The target was a bacterial DUF5615 domain-containing protein. Its binding site centred on a helix and the glycine-rich, acidic loop that follows it, bordered by parts of other helices, strands and loops.

Target sequence: MRLLLDECVPARLARALDGHEVRTVVQMGWSGVKNGQLLALAGGDFDALITVDQNLRYQRHEASLPLVVIVLEAHSNQLTALLRLVPELQATLAELGPRRFLRIPSAR

Starting design, a 66-residue minibinder: SIIERVGARLSAEQRRRYEKIVRNAPFIRIYGFSEAMFNRAMFSMFRRRLPVLSDEDIREVVRALN

This is the structural model for those sequences.
Amino acid sequence: MRLLLDECVPARLARALDGHEVRTVVQMGWSGVKNGQLLALAGGDFDALITVDQNLRYQRHEASLPLVVIVLEAHSNQLTALLRLVPELQATLAELGPRRFLRIPSAR
Amino acid sequence: SIIERVGARLSAEQRRRYEKIVRNAPFIRIYGFSEAMFNRAMFSMFRRRLPVLSDEDIREVVRALN
């Protein structure tokens, strides 16, 4: 899959996402682009946006998202904390259902 | 339409990329891009993802999507 890492996601996380083409917002030249405009730009080029912005709320507007949005929810946004989520993230990417807005870890 | 004619000249893989970009145009328009920014974003995306297309073909397609 083609994955876009949001600006606040540590770029080195890409090294842990085997089997995907991973790009960062910085690599695309989209630094500082607002969330709505970022989604619009990404929707033509990427299959999913990976973000750490836990304040995002798309549950009511999920069908209108131009690509899958995945929120990583760890105790910190440092690489080591996010790496613990990679096994579930990879499992989710391998078997995407119909949902276009996801949180990891998934709610139970 | 020009969108359909250009798409018909592409391989199956190229056409999937092309159609993804085409389907995304309404989202770019909704999120407050100016006409100039819309044209620049769409042109850049086609050129990056579909280098087989000439600049003239891209301009015609972007004009039709605007």

All structures and outcomes here were computed, not measured in an assay. Each candidate was made from the best design so far, called the parent.

At the start, the binder's second helix placed F27, I28 and Y31 around target A40, while its K20 and N24 hydrogen-bonded to the target backbone. Binder F33 reached in from a loop, and the third helix supplied M45, R48 and R49.

The first candidate carried A12→P and F27→Y. Judged against the parent, its predicted hold on the target was neither firmer nor looser. Position 12, in helix 2, made no steady contact in either form. The tyrosine kept the old ring's contacts with target A40, S64 and P66 and added a hydrogen bond to the S64 backbone, with no evident benefit to the pair. Neither mutation was kept.

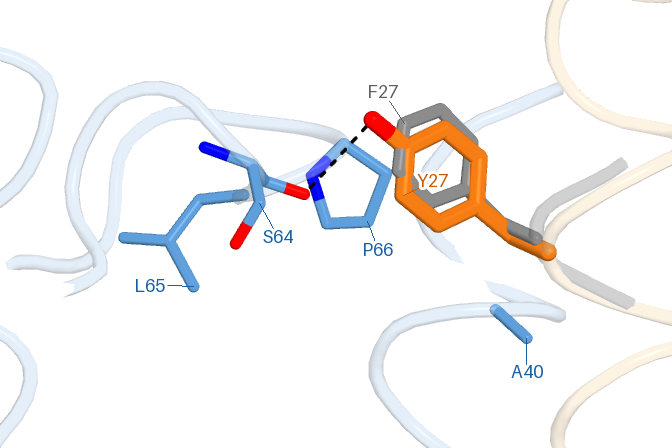
F27→Y beside target A40, S64, L65 and P66, with the old side chain gray, the new one orange and target residues blue. Throughout, dashed lines are the polar contacts of just the one model drawn; the text counts only contacts that most of the models share.

After V52→F, the predicted affinity for the target was lower. This loop valine had no steady target contact, yet the candidate could not be placed reliably on the target. The larger ring may have disturbed the binder's own packing, and it was dropped.

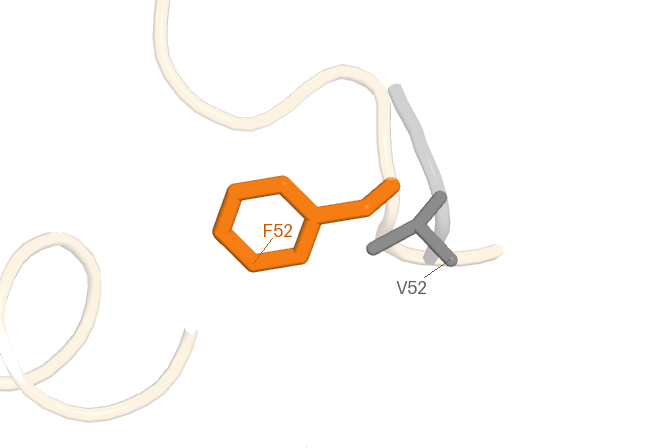
V52→F laid onto the parent's pose, with no target residue close enough to draw.

Given E35→R and S44→D, the candidate was expected to surpass the parent in binding the target. Neither helix 3 position touched the target steadily, before or after, so the contacts did not explain the gain. A shift in surface charge may have helped, but neither mutation could be credited alone. Both were carried forward.

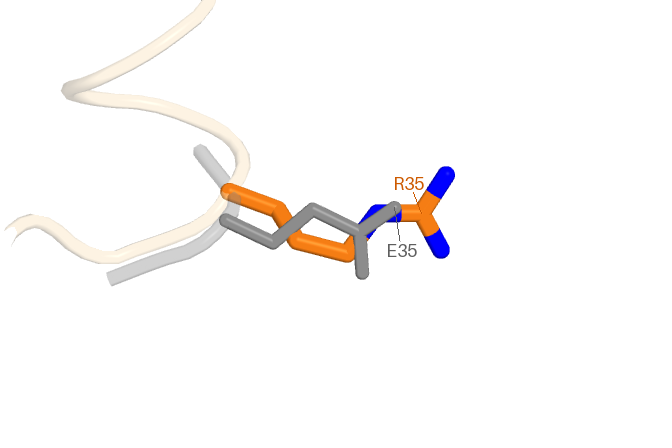
E35→R, with no target residue within drawing range.

Computed against the new parent, F33→D with R49→T came out negative for binding. Binder F33 had rested against target Q37 and L41, and binder R49 had formed a salt bridge with target D45, despite lying near the like charge of target R2. Removing both the ring and the positive charge probably cost too much: no dependable binding pose emerged, and the parent stayed.

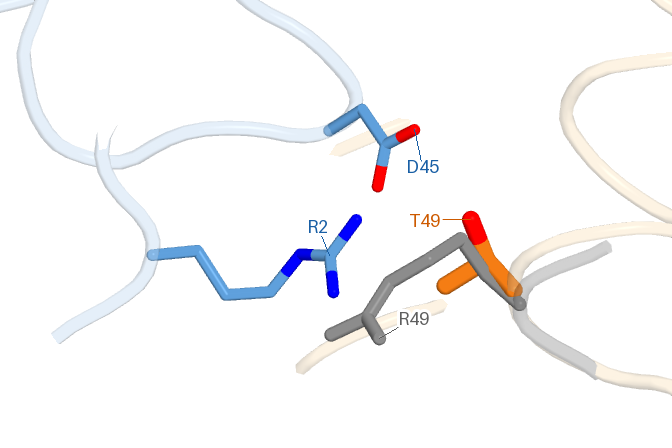
R49→T laid onto the parent's pose, near target R2 and D45.

V52→F was tried again on the current parent, and the prediction placed it far below that parent. Once more the valine had no steady contact to lose, and the candidate's position on the target was uncertain. The same direction in two backgrounds suggested that the loop tolerated this ring poorly.

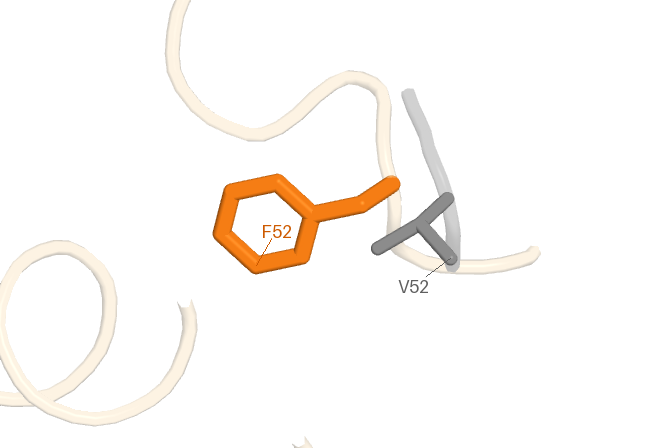
V52→F overlaid on the parent's pose, with no target residue near enough to show.

With F33→W, the modelled hold on the target was looser than the parent's. The loop phenylalanine had fitted against target Q37 and L41, whereas the tryptophan candidate had no convincing pose. Aromatic character alone was apparently insufficient, perhaps because the larger indole fitted poorly. Phenylalanine stayed.

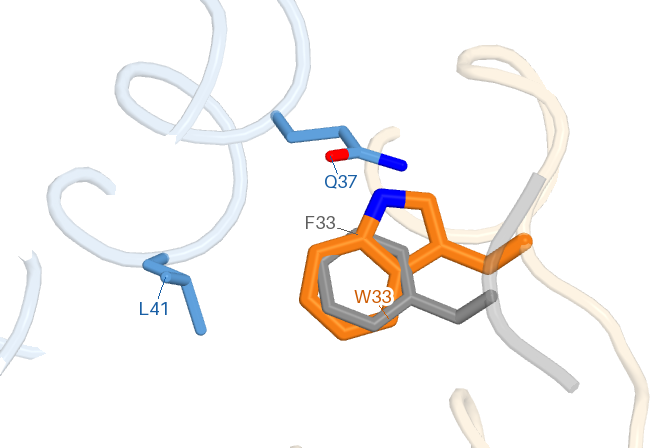
F33→W next to target Q37 and L41.

After Y18→F, the computed affinity was about the same. Neither ring at this helix 2 position made steady contact with the target, so the hydroxyl appeared dispensable. The parent was retained.

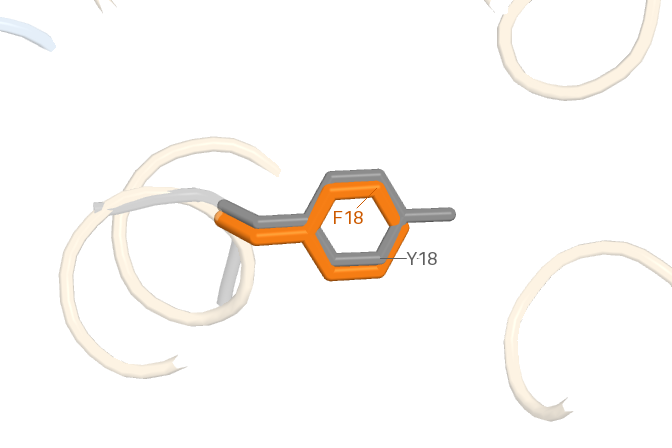
Y18→F, with no target residue close enough to appear.

Given F27→N and M45→Q, the candidate was expected to bind the target better than the parent. Binder F27 had touched target A40 and P66, and the smaller asparagine kept only P66. In helix 3, methionine had lain against target G44, while glutamine only grazed target L41 and G44. These lighter contacts did not explain the gain, though polar side chains may have suited partly exposed positions. Both mutations entered the parent, their separate contributions unknown.

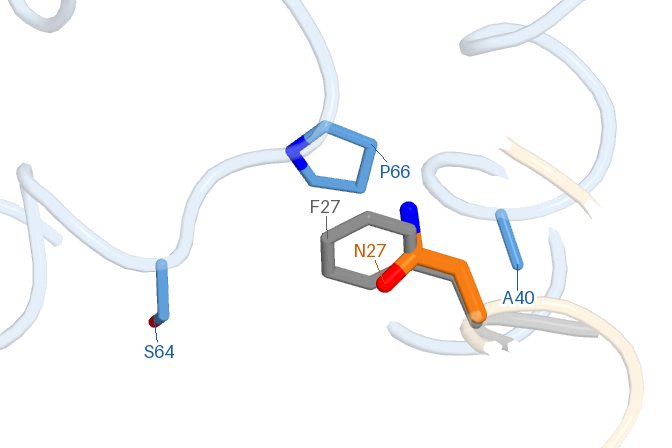
F27→N beside target A40, S64 and P66.

Computed against that parent, I28→F was strongly positive for binding. The helix 2 isoleucine had touched target A40 alone, while phenylalanine covered both A40 and L41, plausibly burying more of this nonpolar patch. Other contacts shifted too. Binder K20 gained contact with target D45 and a salt bridge to target D47, but lost its hydrogen bond to the target G43 backbone. Binder Y31 gave up its packing and hydrogen bond with target Q37 and met target L39. The mutation was carried forward.

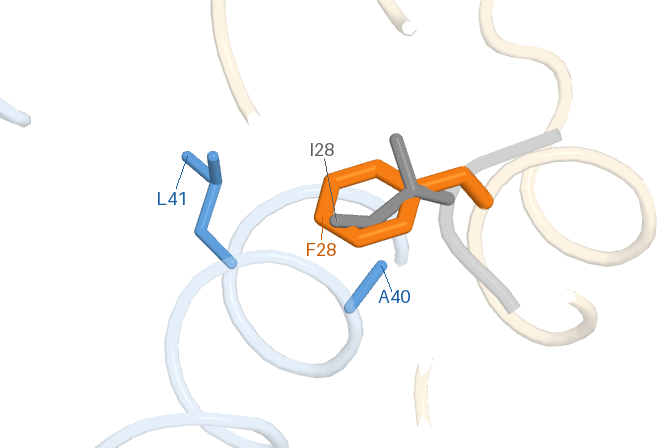
I28→F against target A40 and L41.

The prediction for N27→Y placed it level with the parent. Tyrosine extended the contact from target P66 to S64 and L65, while binder Y31 traded its contact with P66 for a hydrogen bond to the S64 backbone. Covering more of this edge brought no apparent advantage, and asparagine stayed.

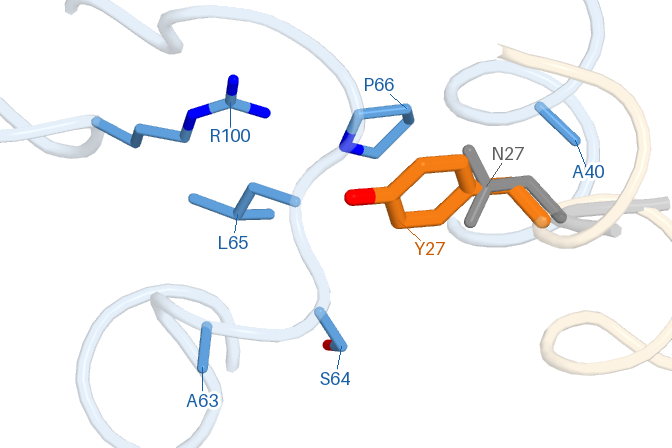
N27→Y among target A40, S64, L65 and P66.

With A41→I and R49→Y, the predicted hold on the target was far looser than the parent's. Binder A41, in helix 3, had only brushed target L41, whereas binder R49 had paired with target D45. The candidate had no reliable pose and was discarded. Losing the salt bridge was a plausible cause, though the bulkier isoleucine could also have interfered.

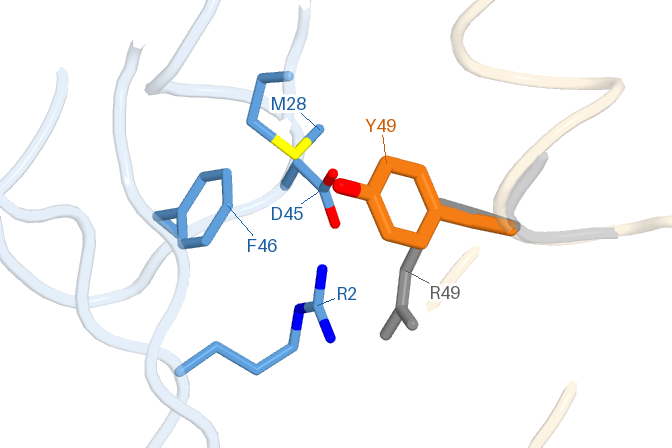
R49→Y laid onto the parent's pose, near target R2, M28, D45 and F46.

After N24→L and R48→Y, the modelled affinity was much lower. Binder N24 had hydrogen-bonded to the backbone of target A40 and nestled against target G43 and G44. Binder R48 had lain on target M28 and formed a salt bridge with target D45. Leucine's side chain cannot hydrogen-bond and tyrosine lacks the charge, so either loss might explain why no clear pose remained. Neither was kept.

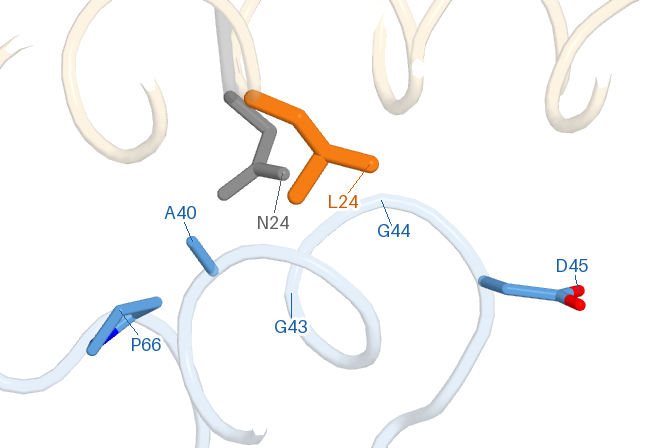
N24→L overlaid on the parent's pose, beside target A40, G43 and G44.

Given K20→N and M37→T, the candidate was expected to fall far short of the parent in binding. Binder K20 had stretched along target G44 and D45, hydrogen-bonding to the F46 backbone and pairing with D47. Binder M37, in helix 3, had merely skimmed target Q37. The candidate could not be positioned with confidence and was dropped. The short, neutral asparagine seemed the likelier cause, but it was not tested alone.

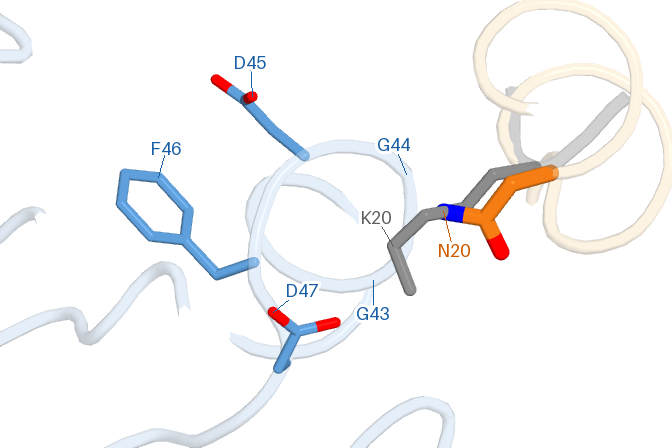
K20→N laid onto the parent's pose, near target G44, D45, F46 and D47.

Computed against the parent, F28→V with R49→F was strongly negative for binding. Valine was probably too short to span target A40 and L41 as the ring had, and phenylalanine could not replace arginine's salt bridge to target D45. No trustworthy pose showed which loss mattered more, and the parent stood.

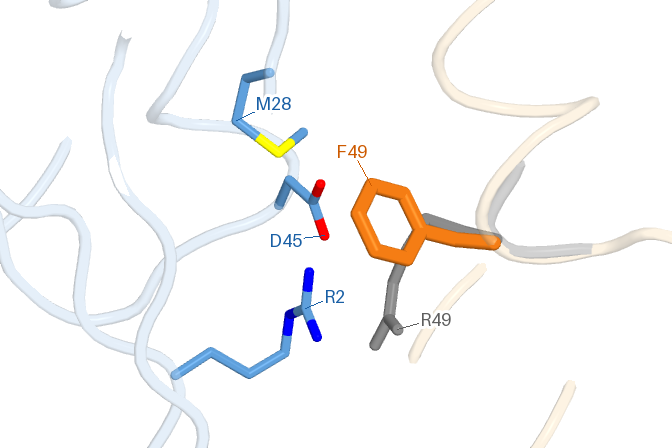
R49→F overlaid on the parent's pose, by target R2, M28 and D45.

The prediction for D44→G with Q45→I placed the candidate below the parent. Binder position 44 made no steady contact either way, but glycine may have destabilized helix 3. In this parent, binder Q45 hydrogen-bonded to the backbone of target L41 and rested on target G44; isoleucine only grazed those residues and target D45. Binder I21 gained contact with target G44, while binder K20 lost contact with target D45. The pair was not kept.

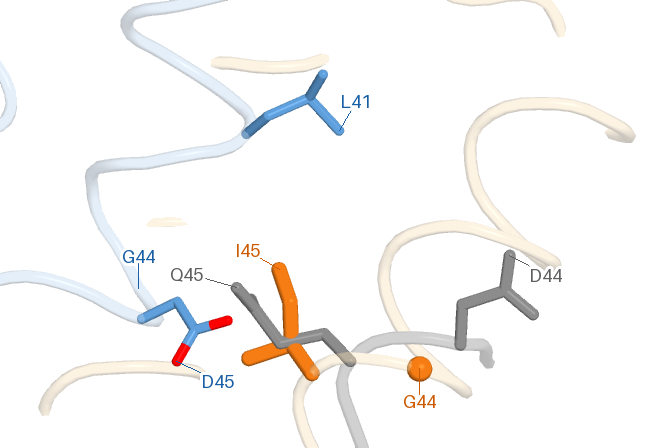
Q45→I and D44→G near target L41, G44 and D45.

With N27→F and Q45→R, the computed hold on the target was far looser than the parent's. Locally, contacts grew: phenylalanine touched target S64 and L65 as well as P66, and arginine hydrogen-bonded to the backbone of target A40 and G43 as well as L41. However, binder N24 lost its bond to target A40, and binder K20 lost both its bond to target F46 and its contact with target D45. The arginine may have displaced more useful partners, though the two mutations were not separated. Both were dropped.

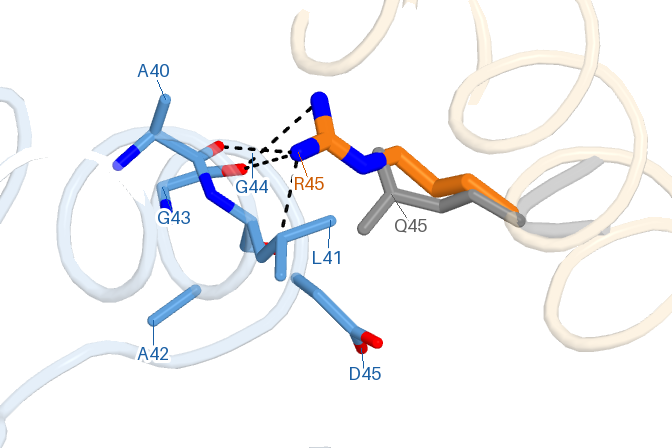
Q45→R beside target A40, L41, G43 and G44.

The best design overall was the candidate that introduced I28→F, which also carried F27→N, E35→R, S44→D and M45→Q. It was predicted to bind far better than the start, with a confidently modelled interface.

Final sequence: SIIERVGARLSAEQRRRYEKIVRNAPNFRIYGFSRAMFNRAMFDQFRRRLPVLSDEDIREVVRALN

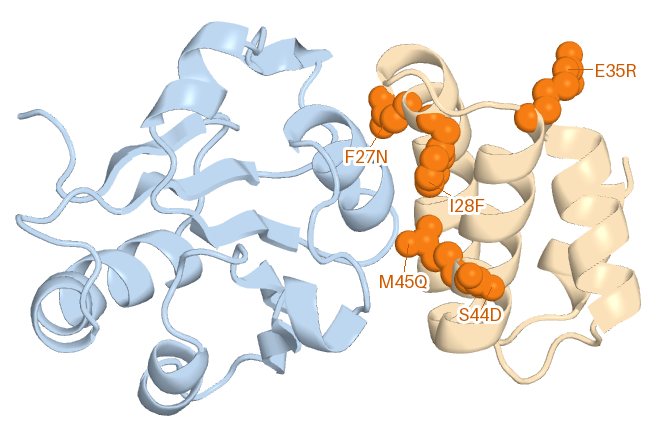
The final complex, with the target pale blue, the binder pale orange and side chains that differ from the start as orange spheres.

Against this target, the predictions favored an aromatic cluster over the helix bearing target A40 and L41: phenylalanine at binder position 28, the clearest single gain, alongside binder Y31 and F33. Around it they favored polar side chains able to reach exposed backbone and acidic groups. Binder N24 and Q45 supplied backbone hydrogen bonds, binder K20 paired with target D47, and binder R48 and R49 paired with target D45, although these positions were only ever mutated together with another. Binder position 27 accepted either asparagine or an aromatic ring, and binder R35 and D44 were favored as a pair without steady contact.

The predictions disfavored tryptophan at binder position 33, phenylalanine at binder position 52, and combinations that removed the salt bridges or backbone hydrogen bonds, even when new contacts formed in their place.